# Fitting a minibinder to Hypoxic response protein 1

Consider a phenylalanine on a helix, with an arginine and a glutamate about a turn away and leucines nearby. This meeting of oily and charged side chains marked our site on Hypoxic response protein 1, from Archaea. All structures and binding outcomes here were computed predictions, not measurements.

The target sequence: MDYEKEIEEYIRRDFLVLNSEDNAKAAAKLMSEKGQDAILVEKGGEIVGIVTERDLFNRVLAKGLDPNKVKLSEVMSSPLISINRRAKVKDAIALMSKNNCRRLVVKDDGKIIGIITQRSIVGDLASDRIPLAELEIPKGVTCPYCGSIFSDKKELSKHIDRIHIGSGLLEGDIRKW

The starting binder, 65 residues long: QDFYDFLESFGLDEDSLRSFLLAMILLYSSNGGSFSKEDIKRIVRKYFGDNEEMVEVFIKIFLNQ

The two are predicted to dock like this:
């Protein structure tokens, strides 16, 4: 796996979409029929949120709400956690870890073009016939501003100085590292 | 931890857990926002096997029995 390559080949363009006024039952039915675990939510032609099977369970079923009466706008996650089409695989992994999420929305010139998932990245690693126990996600320090992973604090510091100097670095945040 | 994390601890793979959760939601929806005891027994046994302790946990959680 080349962690420095762009995410292009992992972008799934067959994502599911429902309107913000559709109900939770419609989302659960579509996810079940298509064998997928997430639906993007649109309003007025724009993607405004995402709903997962976990969201439906935690926010509808576990709350005792009727899935026929709950709108997706009421239970979706927003804003979307997104990544640029030109980002590297390492950046996607870091952003998923930082946000404790398994998927990112991919944007190109402000438009959503697809989704990348932790599973698609991990599945590719496994298909290279390398046991997952022997292939670890790169260990290192994460940039708090862009999510990039570096081998040590020295390399992280160089990155911050080069890329983020003058972009609003907060002195307090850096010191906690 | 939330209830999703609790269910995940029973060793279902991610696809099976997704299928279980979606089946629960759809069953709840088709019953007008409720579960019957028989429905809970059937769906829990399908995904967790013949585990009567798990069936009783789910009956208590969703039927308050």
């Amino acid at each position: 796996m080349d962690y420095e390559k762009e995410i292009e080949e992992y972008i799934r363009r067959d994502f599911l979409v429902l309107n913000s006024e559709d109900n939770a039952k419609a989302a659960a039915k579509l996810m079940s029929e298509k064998g997928q675990d997430a639906i993007l939510v649109e309003k007025g032609g724009e993607i405004v949120g995402i709903v997962t099977e976990r969201d439906l369970f935690n926010r509808v079923l576990a709350k005792g709400l009727d899935p026929n009466k709950v709108k997706l706008s009421e239970v979706m996650s927003s804003p979307l956690i997104s990544i640029n089409r030109r980002a590297k695989v390492k950046d996607a992994i870091a952003l998923m870890s930082k946000n404790n999420c398994r998927r990112l929305v991919v944007k190109d010139d402000g438009k959503i073009i697809g989704i990348i998932t932790q599973r698609s990245i991990v599945g590719d690693l496994a298909s290279d016939r390398i046991p997952l126990a022997e292939l670890e996600i790169p260990k290192g320090v994460t940039c708090p501003y862009c999510g990039s992973i570096f081998s040590d604090k020295k390399e992280l510091s160089k990155h911050i100085d080069r890329i983020h100097i003058g972009s609003g670095l907060l002195e307090g945040d850096i010191r906690k590292w | 931890q939330d209830f999703y994390d609790f269910l995940e601890s029973f060793g279902l793979d991610e696809d099976s857990l997704r299928s279980f959760l979606l089946a629960m939601i759809l069953l709840y929806s088709s019953n007008g926002g409720s579960f019957s005891k028989e429905d809970i027994k059937r769906i829990v046994r399908k995904y967790f096997g013949d585990n009567e302790e798990m069936v009783e946990v789910f009956i208590k959680i969703f039927l308050n029995q």

The binder's second helix lay along the site, from the target's Arg119 to its Pro67, while the first helix met the target's Glu53, Arg54 and Phe57. A script made each candidate by swapping residues in the working design, the best so far.

## G33Y

We began in a binder loop, where Gly33 just grazed the target's Asp66. With tyrosine there, the candidate scored far below the starting design. No reliable pose emerged. Perhaps the loop needed glycine's flexibility, or had no room for a ring.

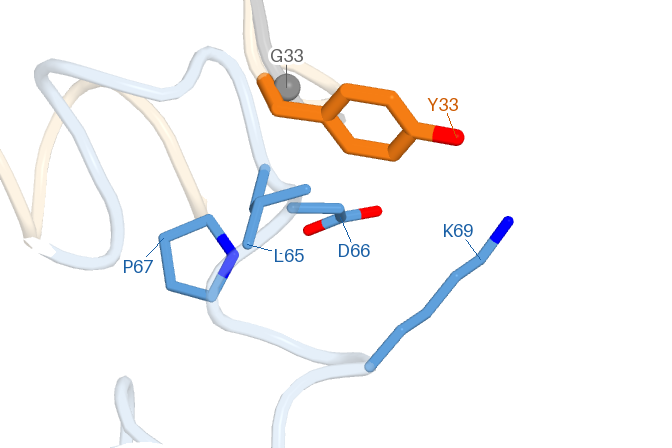
G33Y laid onto the earlier pose near target Leu65, Asp66, Pro67 and Lys69, with the old side chain gray, the new one orange and target residues blue. Throughout, dashed lines are the polar contacts of just the one model drawn; the text goes by what most predictions agree on, which may be fewer bonds.

## G32Q

Next door, the binder's Gly32 also brushed the target's Asp66. Glutamine ranked worse. The pose shifted, yet the longer side chain made only the same glancing contact, so it may have restricted the loop for nothing in return.

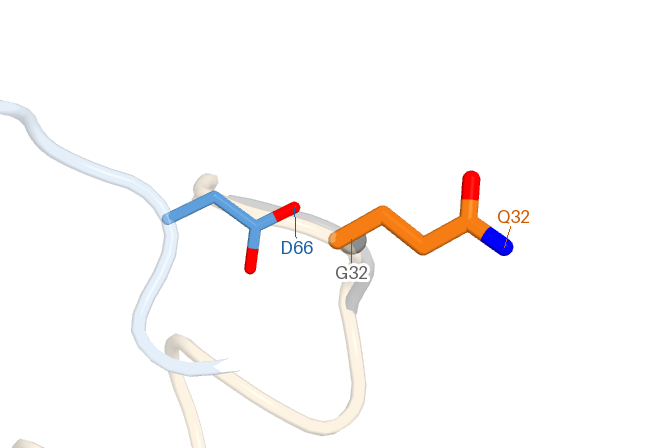
G32Q beside target Asp66.

## L26V

On the binder's second helix, Leu26 rested against the target's Ala28 and Lys29. Shortening it to valine gave a candidate that ranked far worse. Its placement was uncertain, plausibly because valine could not reach across to that surface.

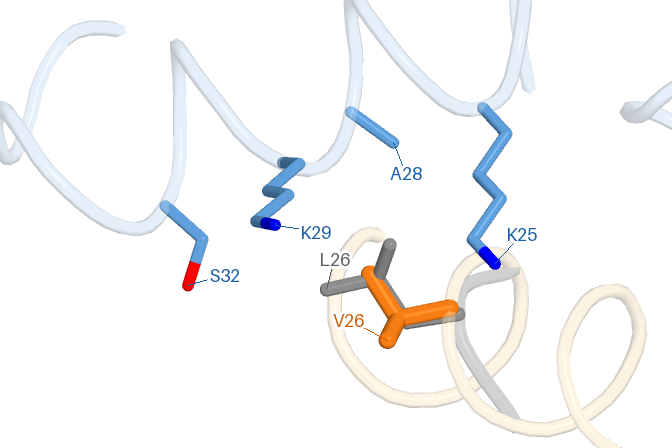
L26V on the earlier pose, with target Lys25, Ala28, Lys29 and Ser32.

## L26F

What about a larger residue facing the target's Ala28 and Lys29? Phenylalanine in place of the binder's Leu26 scored far below the working design. Again there was no dependable pose, suggesting that this spot was particular about size and shape.

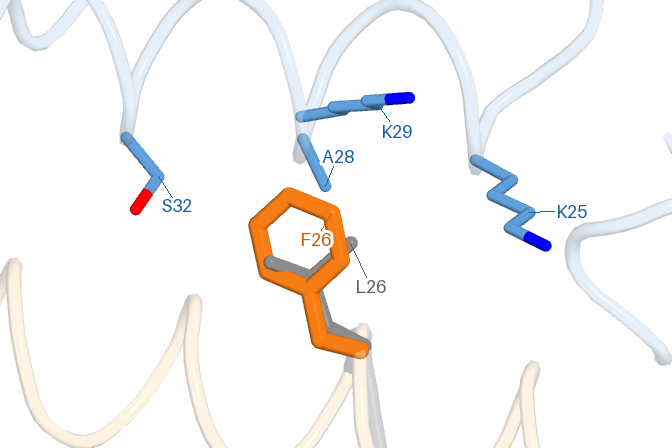
L26F on the earlier pose, with target Lys25, Ala28, Lys29 and Ser32.

## L22H

The binder's Leu22, a helical turn earlier, nestled among the target's Ala28, Met31, Ser32 and Glu53. The histidine candidate ranked far worse. It could not be placed with confidence; a flat, polar ring probably suited this hollow less than a flexible hydrocarbon did.

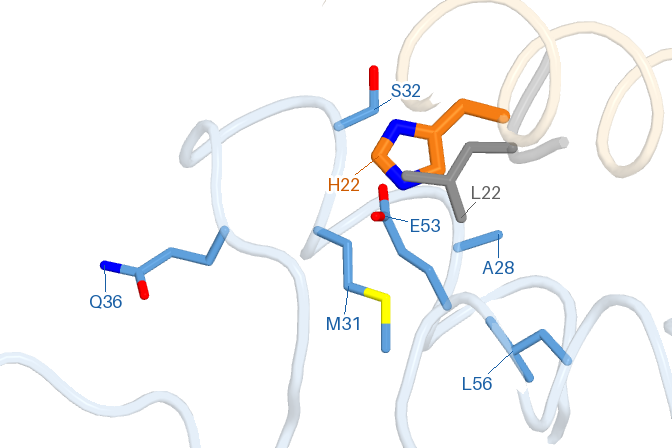
L22H among target Ala28, Met31, Ser32, Glu53 and Leu56.

## Y4W and S29D

Here two swaps came together. The binder's Tyr4, on the first helix, hydrogen-bonded to the target's Glu53 and leaned on Arg54. The binder's Ser29, on the second, touched the target's Lys25 and Pro67 and hydrogen-bonded to Asn68 through both side chain and backbone.

The pair scored far below the working design, with no trustworthy pose. Tryptophan lacked tyrosine's hydroxyl, and aspartate brought charge into close quarters, but either or both could have been responsible.

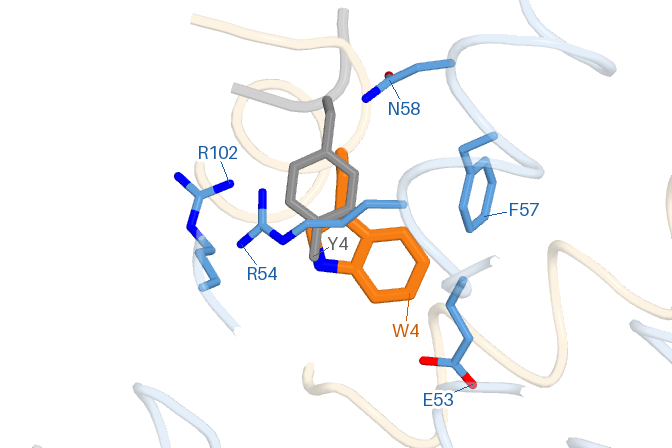
Y4W near target Glu53, Arg54, Phe57 and Asn58.

## D5E

Asp5, on the binder's first helix, formed a salt bridge with the target's Arg54. Glutamate, one carbon longer, ranked better, and this candidate became the working design.

Curiously, Glu5 had no consistent target contact. In the shifted pose, the binder's Tyr4 gained packing and a hydrogen bond with the target's Asn58, and the binder's Glu14 no longer sat near the like-charged target Asp37. The benefit may have come from that repositioning, or from glutamate's greater preference for helices.

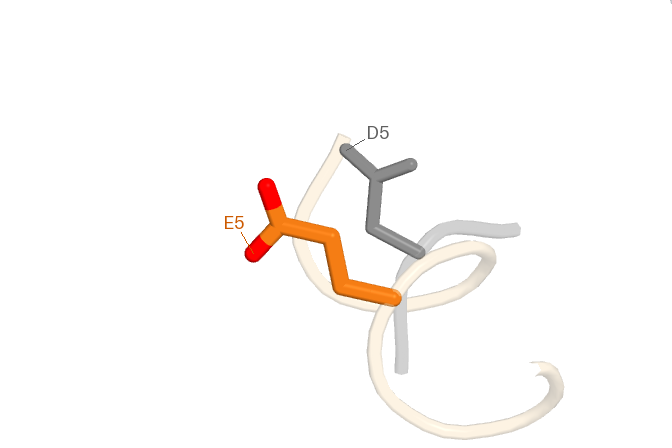
D5E, with no target residue close enough to draw.

## D2E

The same swap followed at Asp2, in the binder's opening loop, which by now had no lasting target contact. This time the candidate scored below the working design. The pose moved and Glu2 found no partner either, so the contacts left the drop unexplained.

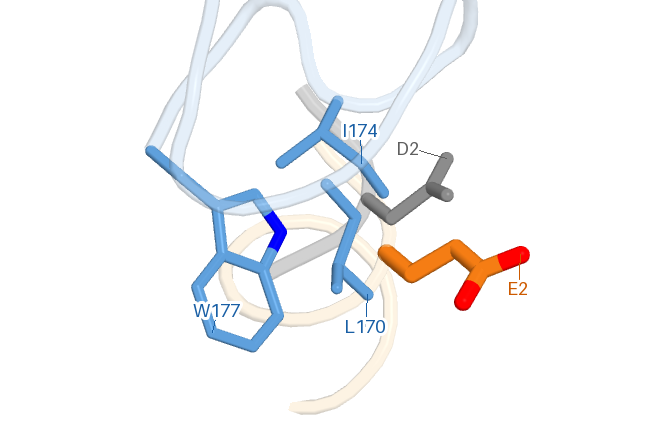
D2E near target Leu170, Ile174 and Trp177.

## F3R and S9M

Both swaps fell on the binder's first helix, where Phe3 lay against the target's Phe57 and Ile174, and Ser9 had no regular partner. Together they ranked far worse.

Arg3 still touched the target's Phe57, while Met9 engaged nothing steadily. As the pose changed, the binder's Tyr4 lost the target's Asn58 but gained a hydrogen bond to Glu53, and the binder's Glu5 paired with the target's Arg54. Trading an aromatic ring for a charge was a plausible cost, though neither swap was tested alone.

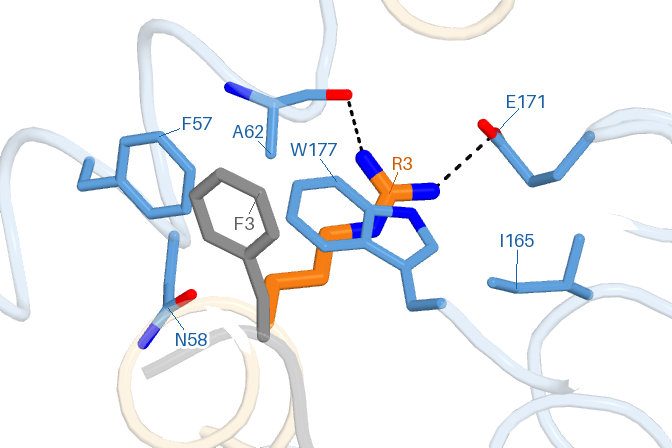
F3R with target Phe57, Asn58, Ala62, Ile165, Glu171 and Trp177.

## I25V

Back on the second helix, the binder's Ile25 sat among the target's Ala28, Leu56, Phe57 and Pro67. Valine scored above it and was carried forward.

Val25 kept those neighbours, except that Leu61 replaced Phe57. The binder's Met24 picked up the target's Phe57, while its Tyr28 lost a hydrogen bond to the target's Gly64 backbone. Removing one carbon may have let the helix settle more comfortably into this hydrophobic patch.

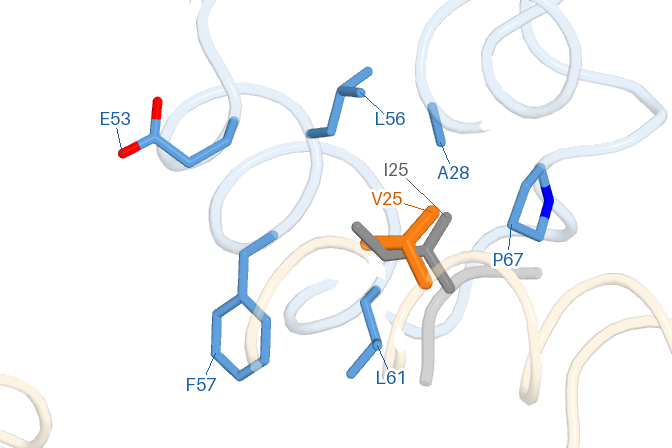
I25V among target Ala28, Leu56, Phe57, Leu61 and Pro67.

## R18Y

Arg18, early in the binder's second helix, lay along the target's Gly35, Asp37 and Glu53. With tyrosine, the candidate ranked far worse. No convincing pose remained. Although no salt bridge had appeared there, a flexible, positive side chain probably suited those acidic neighbours better than a rigid ring.

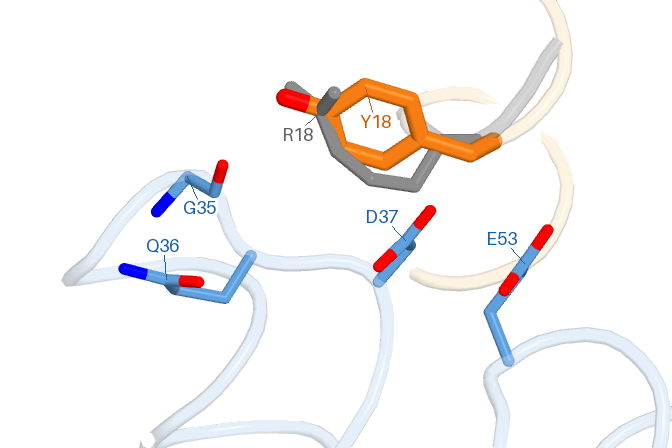
R18Y on the earlier pose, with target Gly35, Gln36, Asp37 and Glu53.

## L21V and S29A

These swaps trimmed two residues on the binder's second helix. Leu21 touched the target's Glu53 and Phe57. Ser29 met the target's Lys25 and Pro67, and now bonded to Asn68 through its backbone only. The pair scored above the working design and replaced it.

Val21 and Ala29 kept all those contacts. With the pose adjusted, the binder's Asp2 bonded to the target's Arg54 and Asn58, and its Phe3 reached the target's Ala62, though Tyr4 and Met24 gave up some contacts. Smaller side chains may have eased the fit, but the credit could not be divided.

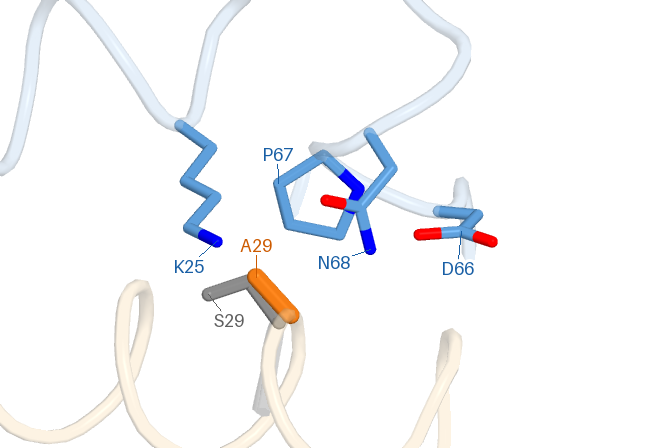
S29A beside target Lys25, Asp66, Pro67 and Asn68.

## F62Y

From the binder's fourth helix, Phe62 reached the target's Phe57 and Leu61. Tyrosine scored about level, and the working design stayed as it was. Tyr62 still touched the target's Leu61 and added a hydrogen bond to its backbone, but lost Phe57. Gain and loss may have cancelled.

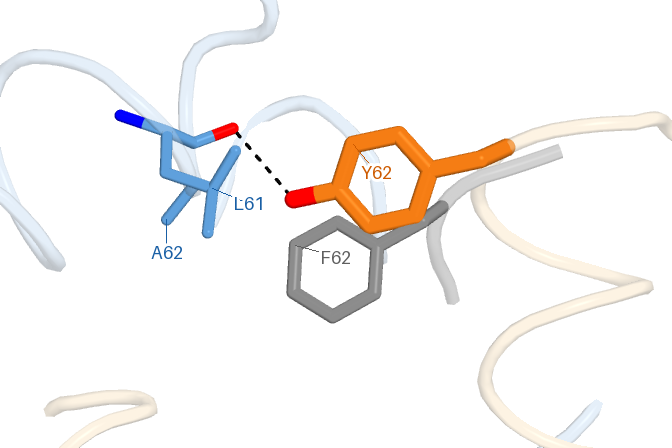
F62Y beside target Leu61 and Ala62.

## L7K

Leu7, on the binder's first helix, pressed against the target's Phe57. The lysine candidate ranked worse. Lys7 made no stable contact, and in the altered pose the binder's Tyr4 lost its hold on the target's Glu53. A charged side chain likely made a poorer cover for the target's ring.

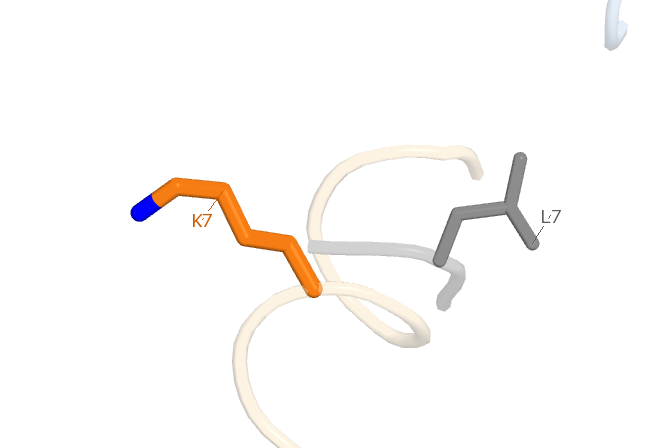
L7K, with no target residue close enough to draw.

## L26I

We returned to the binder's Leu26, still against the target's Ala28 and Lys29. Isoleucine ranked about the same and was not adopted. It kept both contacts, which suggested that an aliphatic side chain of leucine's size mattered more than where it branched.

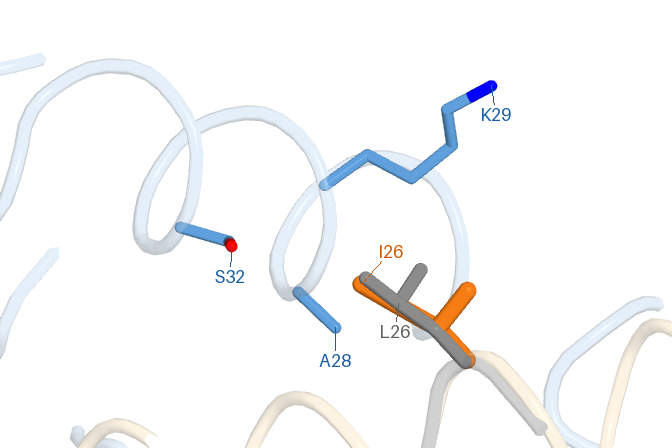
L26I with target Ala28, Lys29 and Ser32.

## The design with D5E, L21V, I25V and S29A

The best design overall carried these four swaps. It scored far above the start, with a confidently predicted interface.

Its sequence: QDFYEFLESFGLDEDSLRSFVLAMVLLYASNGGSFSKEDIKRIVRKYFGDNEEMVEVFIKIFLNQ

In this model, the binder's Glu5 joined Asp2 and Glu8 in salt bridges to the target's Arg54, and the binder's Tyr28 again hydrogen-bonded to the target's Gly64 backbone.

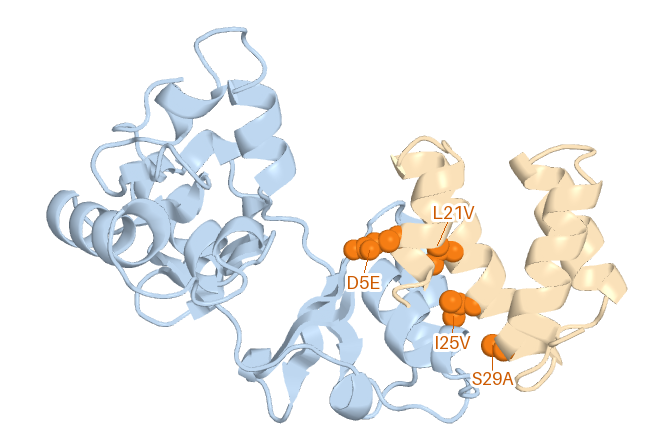
The final complex, with the target pale blue, the binder pale orange and the changed side chains as orange spheres.

## What this target wanted

The predictions favored a second helix with carefully sized hydrophobic side chains: leucine at binder position 22, leucine or isoleucine at 26, valine at 25 and, as a pair, valine at 21 with alanine at 29. Around the target's Phe57 and Leu61, the best model placed the binder's Phe3, Leu7, Met24, Tyr28, Phe35 and Phe62, with tyrosine also tolerated at 62.

At the polar edge, the favored arrangement had binder acids facing the target's Arg54 and Arg119, the binder's Tyr4 bonded to the target's Glu53, and the binder's Arg18 beside the target's Asp37 and Glu53.

The predictions argued against rings at binder positions 18, 22 and 26, valine at 26, lysine at 7, glutamate at 2, and larger residues in place of glycines 32 and 33. They also disfavored Y4W with S29D and F3R with S9M, each judged only as a pair.